The surface covered by this nanobody combined helices and adjoining loops, with exposed methionines lying beside acidic side chains. It belonged to subunit IIA of a PTS sugar transporter from Bacillota, possibly just one domain of that protein. All structures and effects described here came from computational prediction, and none was confirmed by experiment.

Target sequence: MIVVVMGHGGYAKGVKLNLEMIVGIPEFMHFIDLTKEDDLYSFKNKVDLLLQEFNEEEEVLFVCDLLGATPFRVAAEICVSHPGKYYTAAGLNAMALMEIGMTDNRGLSIEELANRAVETTRSAVAKFPE

Starting nanobody: QVQLQESGGGLVQAGSSLRLACAATGSIRSILAMGWYRQAPGKQRGMVAIINGNGYTNYADSVKGRFTISRDNAKNTVYLQMNSLKPEDTATYYCHAGVILAGYKRLFLAYYWGQGTQVTVSS

A model of the two together, with the target as the first chain:
Amino acid sequence: MIVVVMGHGGYAKGVKLNLEMIVGIPEFMHFIDLTKEDDLYSFKNKVDLLLQEFNEEEEVLFVCDLLGATPFRVAAEICVSHPGKYYTAAGLNAMALMEIGMTDNRGLSIEELANRAVETTRSAVAKFPE
Amino acid sequence: QVQLQESGGGLVQAGSSLRLACAATGSIRSILAMGWYRQAPGKQRGMVAIINGNGYTNYADSVKGRFTISRDNAKNTVYLQMNSLKPEDTATYYCHAGVILAGYKRLFLAYYWGQGTQVTVSS
């Protein structure tokens, strides 16, 4: 399975730096940012070029910064043409990203991985004091 | 809750091998990392080897090439194979785990230590 982190500006780079400090980067995680130099087509091309490096059997989870924004919409469009094999999530927190990068994901489908990441995010948000 | 049970320490001569084991028991949502730290008398506790849940490993420079960490995911157990032991490896070895636990309506990070197992390497 493959995980592709995508966002605006430095989001994906920031996630990468965060994970490097804690655990190192797993070979299955990849990072692409939509920069100010990109338009929709150049960004789509960056994503398509990365995906061409993987076997057709690979399952993919996209992790996007903002629900409904360009990185998410590009990912969702790709997922429609890969039913059951590609999923996209948005708004995951640092604990969900750590769980993706640090735990044994073998034996999970990509859908199960996405569901767990969403659940972890929802369950790991708090404020203090309550 | 979660308990870490260590085994496999002992007294050996320099050049010998030992294998430590640490089993994690209890209700764990996810194991993020498990590993081994050591502390000799008068010294600070220091990292020896860590393995993440996905199999990624990290070693202290002083043990690279001699020690190997591995895991059995089905048993939530990590092993430290210690080869070519030196007197400088003499220490109490502590298992350490970072995990995600489920609490009331919340997930949270928790860290656990084992009780320690003595490794003594004589000249």

Residues are numbered sequentially along each chain, without an antibody numbering scheme. At the outset, the binder's CDR1 met target Glu99, Met102, Glu119 and Thr120. CDR2 lay against target Val23, Gly24 and the stretch from Gly101 to Asp104, while CDR3 reached from target Met95 to Glu130. Each candidate was built on the current lead, the best design up to then, and compared with it. Substitutions always refer to the binder.

For the Gly53→Ser candidate, predicted affinity fell relative to the starting design. The backbone of this CDR2 glycine had formed hydrogen bonds with the backbone of target Met102 and Asp104. With serine, no reliable binding arrangement emerged, so the contacts could not explain the decline. Glycine stayed.

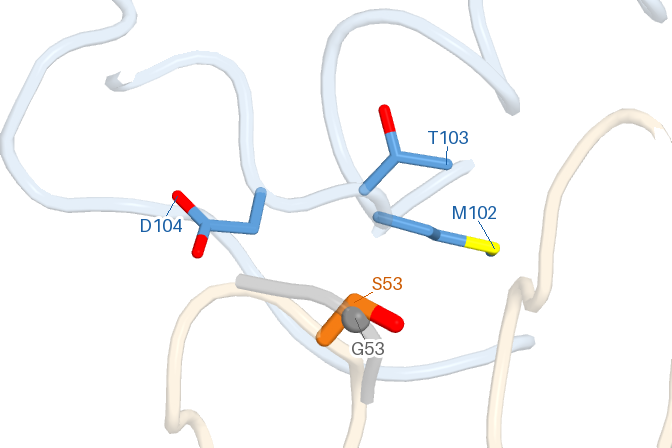
Gly53→Ser beside target Met102, Thr103 and Asp104, with the old side chain gray, the new one orange and target residues blue. Throughout, dashed lines are the polar contacts of just the one model drawn; the text follows the consensus of the predictions, so the two can differ.

When Asn52→Ser/Phe108→Tyr was introduced, predicted binding improved greatly. Ser52 in CDR2 rested on target Val23 and Met102 as asparagine had, and position 108 in CDR3 still only grazed target Met95. The differences lay elsewhere: binder Leu32, Asn54 and Tyr56 gained packing against target Met98, Thr103 and Pro26, respectively. Tyr56 left target Gly24, and binder Gly53 and Asn73 each lost a contact with target Asp104. A smaller residue at 52 may have let the loop settle differently, but neither substitution was tested alone. Both entered the current lead.

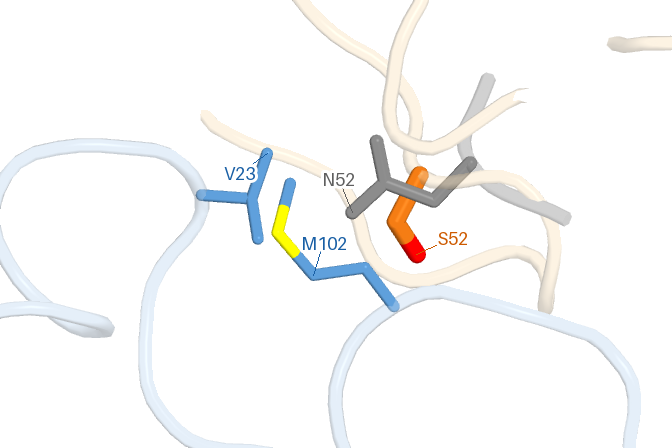
Asn52→Ser with target Val23 and Met102.

Arg29→Thr pushed predicted binding sharply downward. In CDR1, the arginine had made a salt bridge with target Glu99 and a hydrogen bond with Thr120, despite lying near the like charge of target Arg116. The variant could not be placed with confidence. Threonine, short and uncharged, probably could not replace those interactions, and arginine was retained.

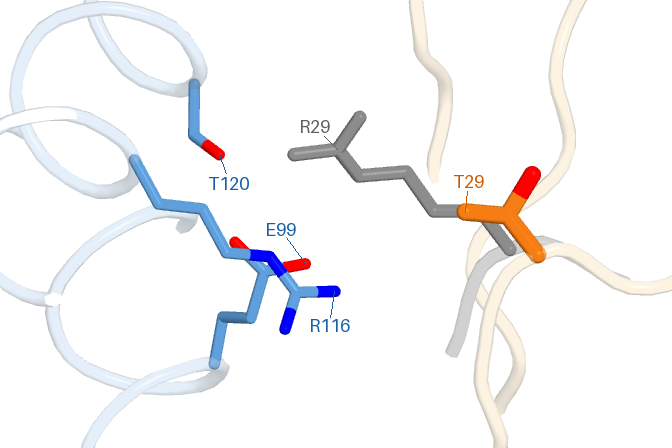
Arg29→Thr laid onto the lead's pose, with target Glu99, Arg116 and Thr120.

The predicted effect of Gly53→Asn/Leu107→Phe on affinity was beneficial. Asn53 kept the backbone hydrogen bond to target Met102, packed on Thr103 and hydrogen-bonded to the backbone of Asp104. In CDR3, Phe107 preserved leucine's packing on target Thr120 and Ser123 and its backbone bond to Ser123, while the broader ring also reached Glu119. Either substitution could have supplied the gain, and both were carried forward. Position 53 evidently could hold a side chain, despite the result with serine.

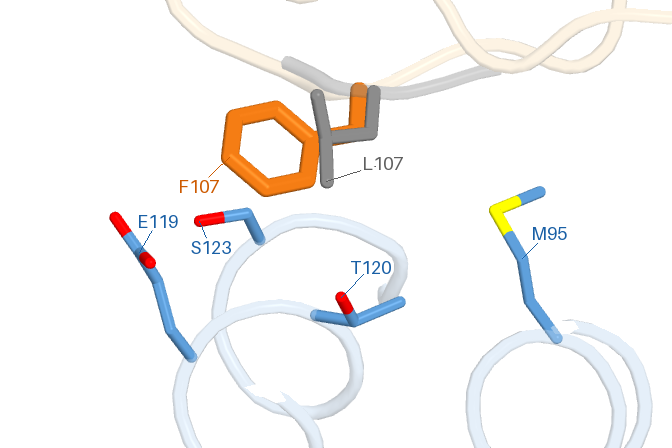
Leu107→Phe with target Met95, Glu119, Thr120 and Ser123.

Owing to Tyr56→Met, the modelled complex strengthened. The CDR2 tyrosine had packed on target Pro26 and hydrogen-bonded to the backbone of Glu27. Methionine gave up that bond but lay along target Val23, Gly24, Ile25 and Pro26. A flexible, nonpolar chain seemed to follow this largely hydrophobic loop better than a rigid ring, and Met56 joined the lead.

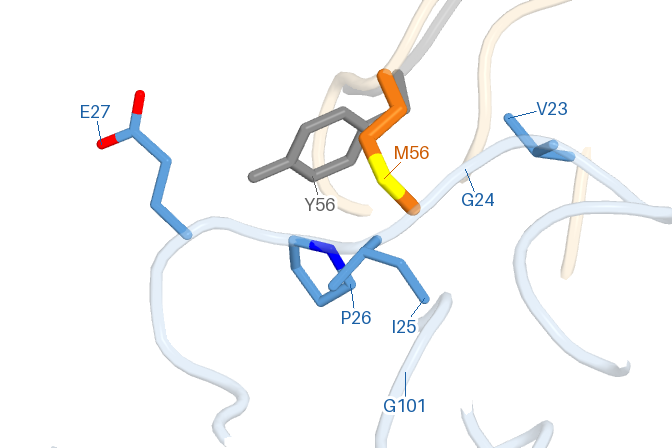
Tyr56→Met with the target loop from Val23 to Glu27, and Gly101.

For the Asn53→Tyr/Asn54→Arg candidate, predicted affinity dropped far below that of the current lead. Both asparagines had paired their backbones with target Met102 and packed on Thr103, and Asn54 had also hydrogen-bonded to the backbone of target Gly101. No dependable pose was found for the variant. The larger side chains may have crowded this close approach, though their effects could not be separated. Neither was kept.

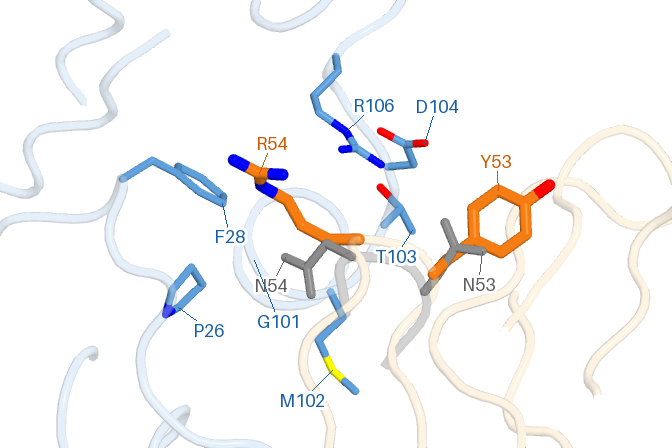
Asn53→Tyr/Asn54→Arg with target Pro26, Phe28, Gly101 to Asp104, and Arg106.

With Asn58→Ile introduced, binding was expected to improve. Asparagine at this CDR2 position had made no consistent contact, whereas isoleucine packed on target Val23, plausibly extending the hydrophobic patch beside binder Met56. Farther away, the backbone of binder Arg29 and binder Ser30 gained hydrogen bonds to target Arg116, which may also have helped. This candidate became the current lead.

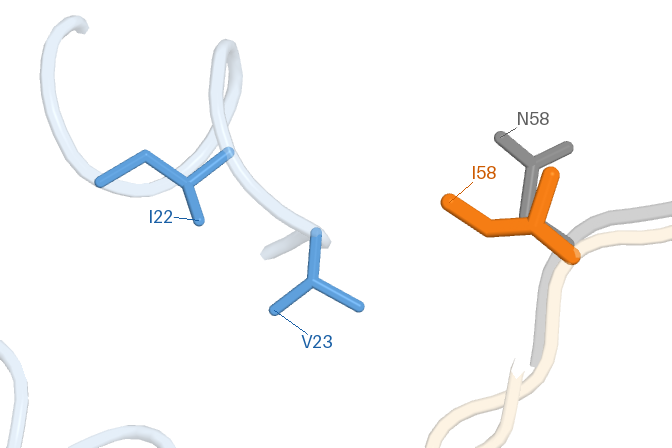
Asn58→Ile with target Ile22 and Val23.

Asn54→Glu/Phe107→Tyr drove predicted binding steeply downward. Glu54 kept the backbone bond and packing with target Met102, but lost the contacts with Gly101 and Thr103 and lay against Pro26 and Phe28, an unpromising setting for a charge. Tyr107 retained phenylalanine's contacts and added a hydrogen bond to target Glu119. Meanwhile, binder Arg29 lost its salt bridge to that same glutamate and its bond to the backbone of target Arg116, and binder Leu109 left target Met98. The pair was rejected, a reminder that a new hydrogen bond can arrive alongside larger losses.

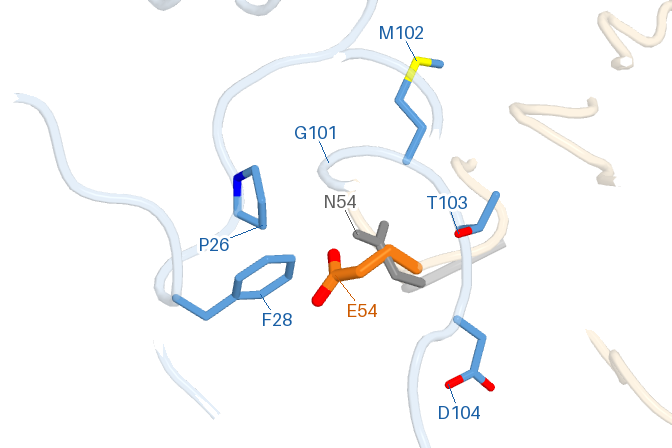
Asn54→Glu with target Pro26, Phe28 and Gly101 to Asp104.

The expected effect of Ile100→Tyr on affinity was strongly detrimental. This CDR3 isoleucine had packed against target Met95 and Glu99, and the variant yielded no trustworthy pose. The space against that helix was probably too tight for an aromatic ring, so the lead kept isoleucine.

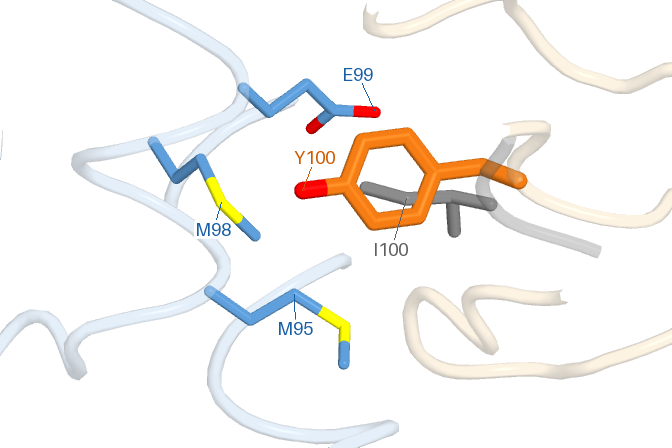
Ile100→Tyr laid onto the lead's pose, with target Met95, Met98 and Glu99.

Owing to Asn54→Ser/Arg106→Asn, the predicted complex weakened greatly. Binder Arg106 in CDR3 had packed on target Ala126 and formed a salt bridge with Glu130, while Asn54 had held target Gly101, Met102 and Thr103. Neither shorter replacement maintained a contact. The binder shifted, losing hydrogen bonds from Arg29 and Ser30 to target Arg116 and from Asn53 to target Asp104. Two separate anchors had apparently been released together, and the lead stood.

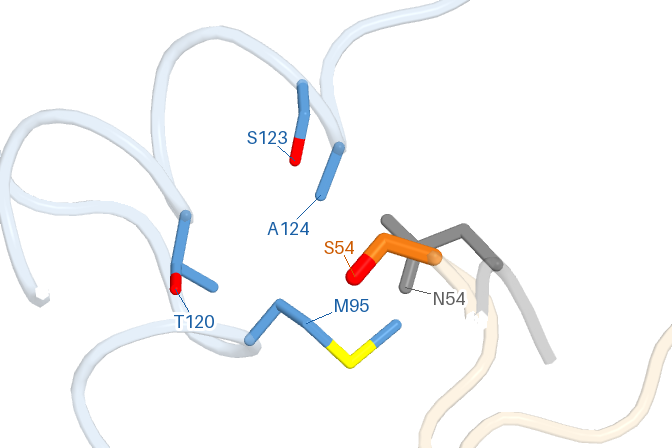
Asn54→Ser with the old binder laid onto the new pose, showing target Met95, Thr120, Ser123 and Ala124.

For the Ile100→Trp candidate, computed affinity fell a long way. In place of isoleucine's packing on target Met95 and Glu99, there was no credible binding arrangement. Tryptophan is bulkier still than tyrosine, so the two results together suggested a site suited to a compact aliphatic residue. Isoleucine again stayed.

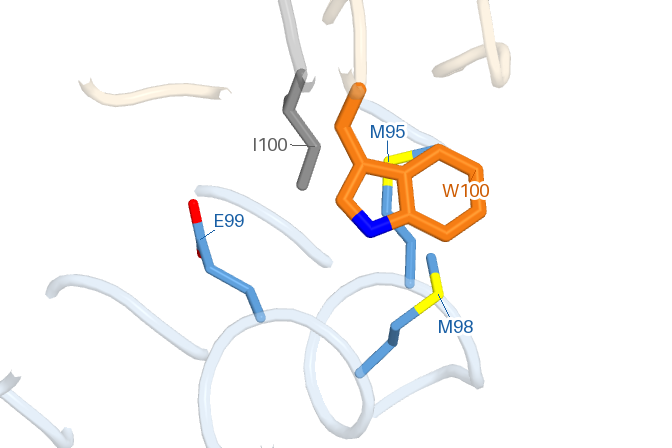
Ile100→Trp laid onto the lead's pose, with target Met95, Met98 and Glu99.

When Arg29→Leu/Tyr108→Lys was introduced, predicted binding became much weaker. In this lead, Arg29 formed salt bridges with target Glu99 and Glu119 and hydrogen bonds with Arg116 and Thr120, whereas Tyr108 merely brushed target Met95. The variant had no well-defined pose and was set aside. Losing the arginine's charge was the likelier cause, given the threonine result, although lysine may have contributed.

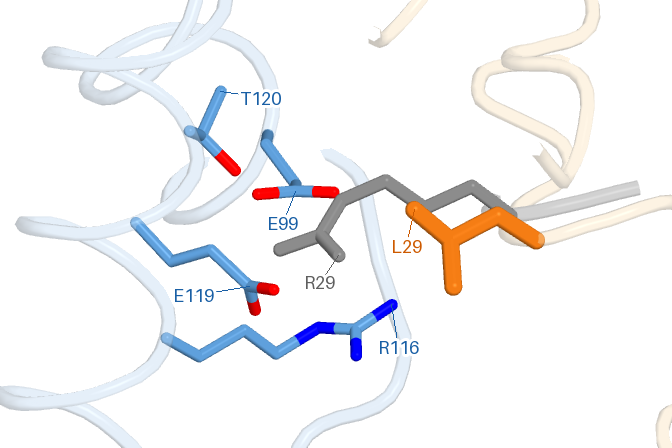
Arg29→Leu laid onto the lead's pose, with target Glu99, Arg116, Glu119 and Thr120.

Ser52→Leu sent predicted binding far downward. Serine by now touched target Val23 and Met102 only lightly, yet the larger, hydrophobic leucine left the binder without a reliable placement. Light contact evidently need not mean spare room. Together with the earlier replacement of asparagine, this suggested that a small residue suited the position, and serine remained.

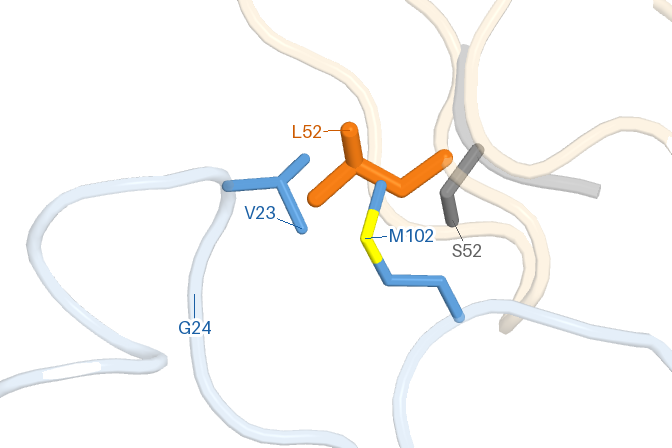
Ser52→Leu laid onto the lead's pose, with target Val23, Gly24 and Met102.

The modelled effect of Arg29→Leu/Phe107→Tyr on affinity was severely detrimental. Leucine could not reproduce the arginine's salt bridges to target Glu99 and Glu119. With no convincing pose, it was unclear whether tyrosine kept phenylalanine's packing on target Glu119, Thr120 and Ser123. The result agreed with the other replacements of Arg29 but said little about tyrosine itself. Neither substitution was adopted.

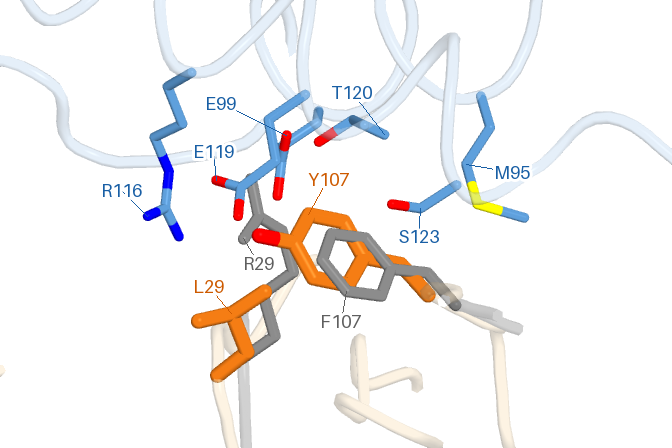
Arg29→Leu/Phe107→Tyr laid onto the lead's pose, with target Met95, Glu99, Arg116, Glu119, Thr120 and Ser123.

Owing to Leu32→Phe/Ala33→Tyr, the complex was predicted to weaken drastically. In CDR1, Leu32 had packed on target Met98 and Met102, and Ala33 had just reached Met102. The variant could not be positioned reliably. Adjacent aromatic rings may have overfilled the space over these methionines, though either alone might have been responsible. The lead was unchanged.

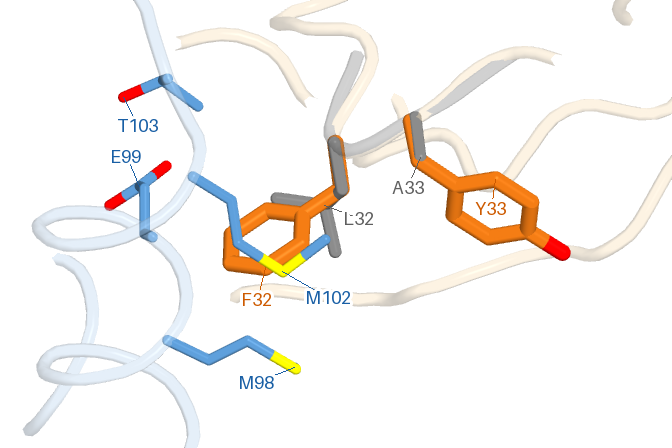
Leu32→Phe/Ala33→Tyr laid onto the lead's pose, with target Met98, Glu99, Met102 and Thr103.

For the Leu109→Met candidate, predicted affinity stayed about level. The CDR3 leucine had packed on target Met95 and Met98, while methionine reached only Met95. Binder Leu32 also lost target Met98, and the backbone of binder Arg29 lost its bond to target Arg116. The contacts did not explain why these losses cost so little. With no gain, leucine was kept.

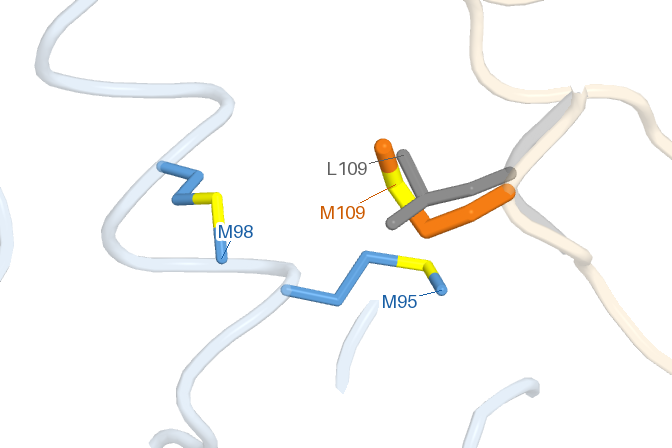
Leu109→Met with target Met95 and Met98.

With Ile31→Tyr/Asn54→Tyr introduced, binding was expected to weaken substantially. Ile31 in CDR1 had only skimmed target Thr103, whereas Asn54 had been closely fitted to target Gly101, Met102 and Thr103. No dependable pose emerged, and the pair was dropped. Loss of the asparagine's fit was a plausible cause, as with its other replacements, but each of those had also come with a second substitution.

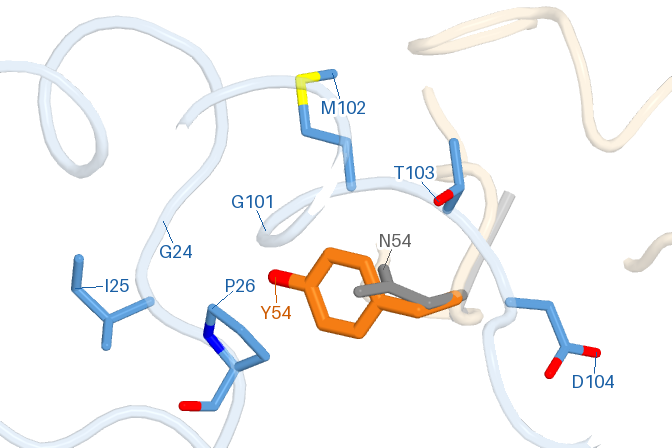
Asn54→Tyr laid onto the lead's pose, with target Gly24 to Pro26 and Gly101 to Asp104.

The best design overall was the lead established by Asn58→Ile, carrying Asn52→Ser/Gly53→Asn/Tyr56→Met/Asn58→Ile/Leu107→Phe/Phe108→Tyr. It was predicted to bind far better than the starting nanobody, with a confidently modelled interface.

Final nanobody: QVQLQESGGGLVQAGSSLRLACAATGSIRSILAMGWYRQAPGKQRGMVAIISNNGMTIYADSVKGRFTISRDNAKNTVYLQMNSLKPEDTATYYCHAGVILAGYKRFYLAYYWGQGTQVTVSS

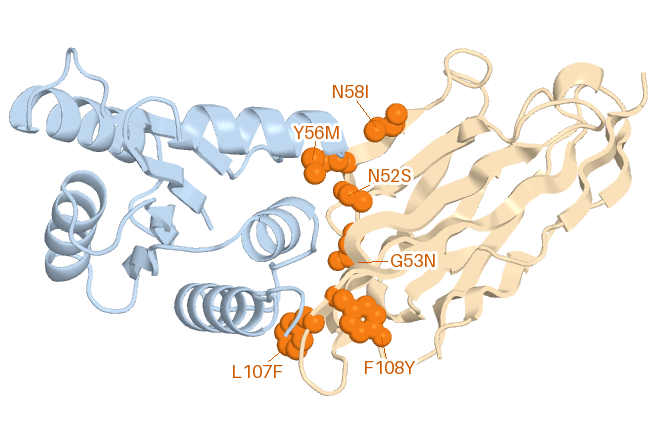
The whole final complex, with the target pale blue, the binder pale orange and side chains that differ from the start as orange spheres.

On this target, the predictions favored a long, positively charged arginine at binder position 29, facing target Glu99 and Glu119. Along target Gly101 to Asp104, they favored backbone pairing and compact polar side chains, with asparagines at binder 53 and 54 and a small serine at 52. Over the target's Val23 to Pro26 loop, they favored nonpolar packing from binder Met56 and Ile58, the only gains traced to single substitutions. Target Met95, Met98 and Met102 were best covered by aliphatic residues at binder 32, 100 and 109, with methionine tolerated at 109. Binder Phe107 against target Glu119, Thr120 and Ser123, and binder Arg106 paired with target Glu130, completed the interface, although neither was changed in isolation.

The predictions most clearly disfavored swapping Arg29 for a shorter, uncharged residue, placing leucine at 52 or putting a large aromatic ring at 100. With less certainty, because the substitutions came in pairs, they also argued against replacing Asn54 or adding aromatic bulk at binder 31 to 33 and 53.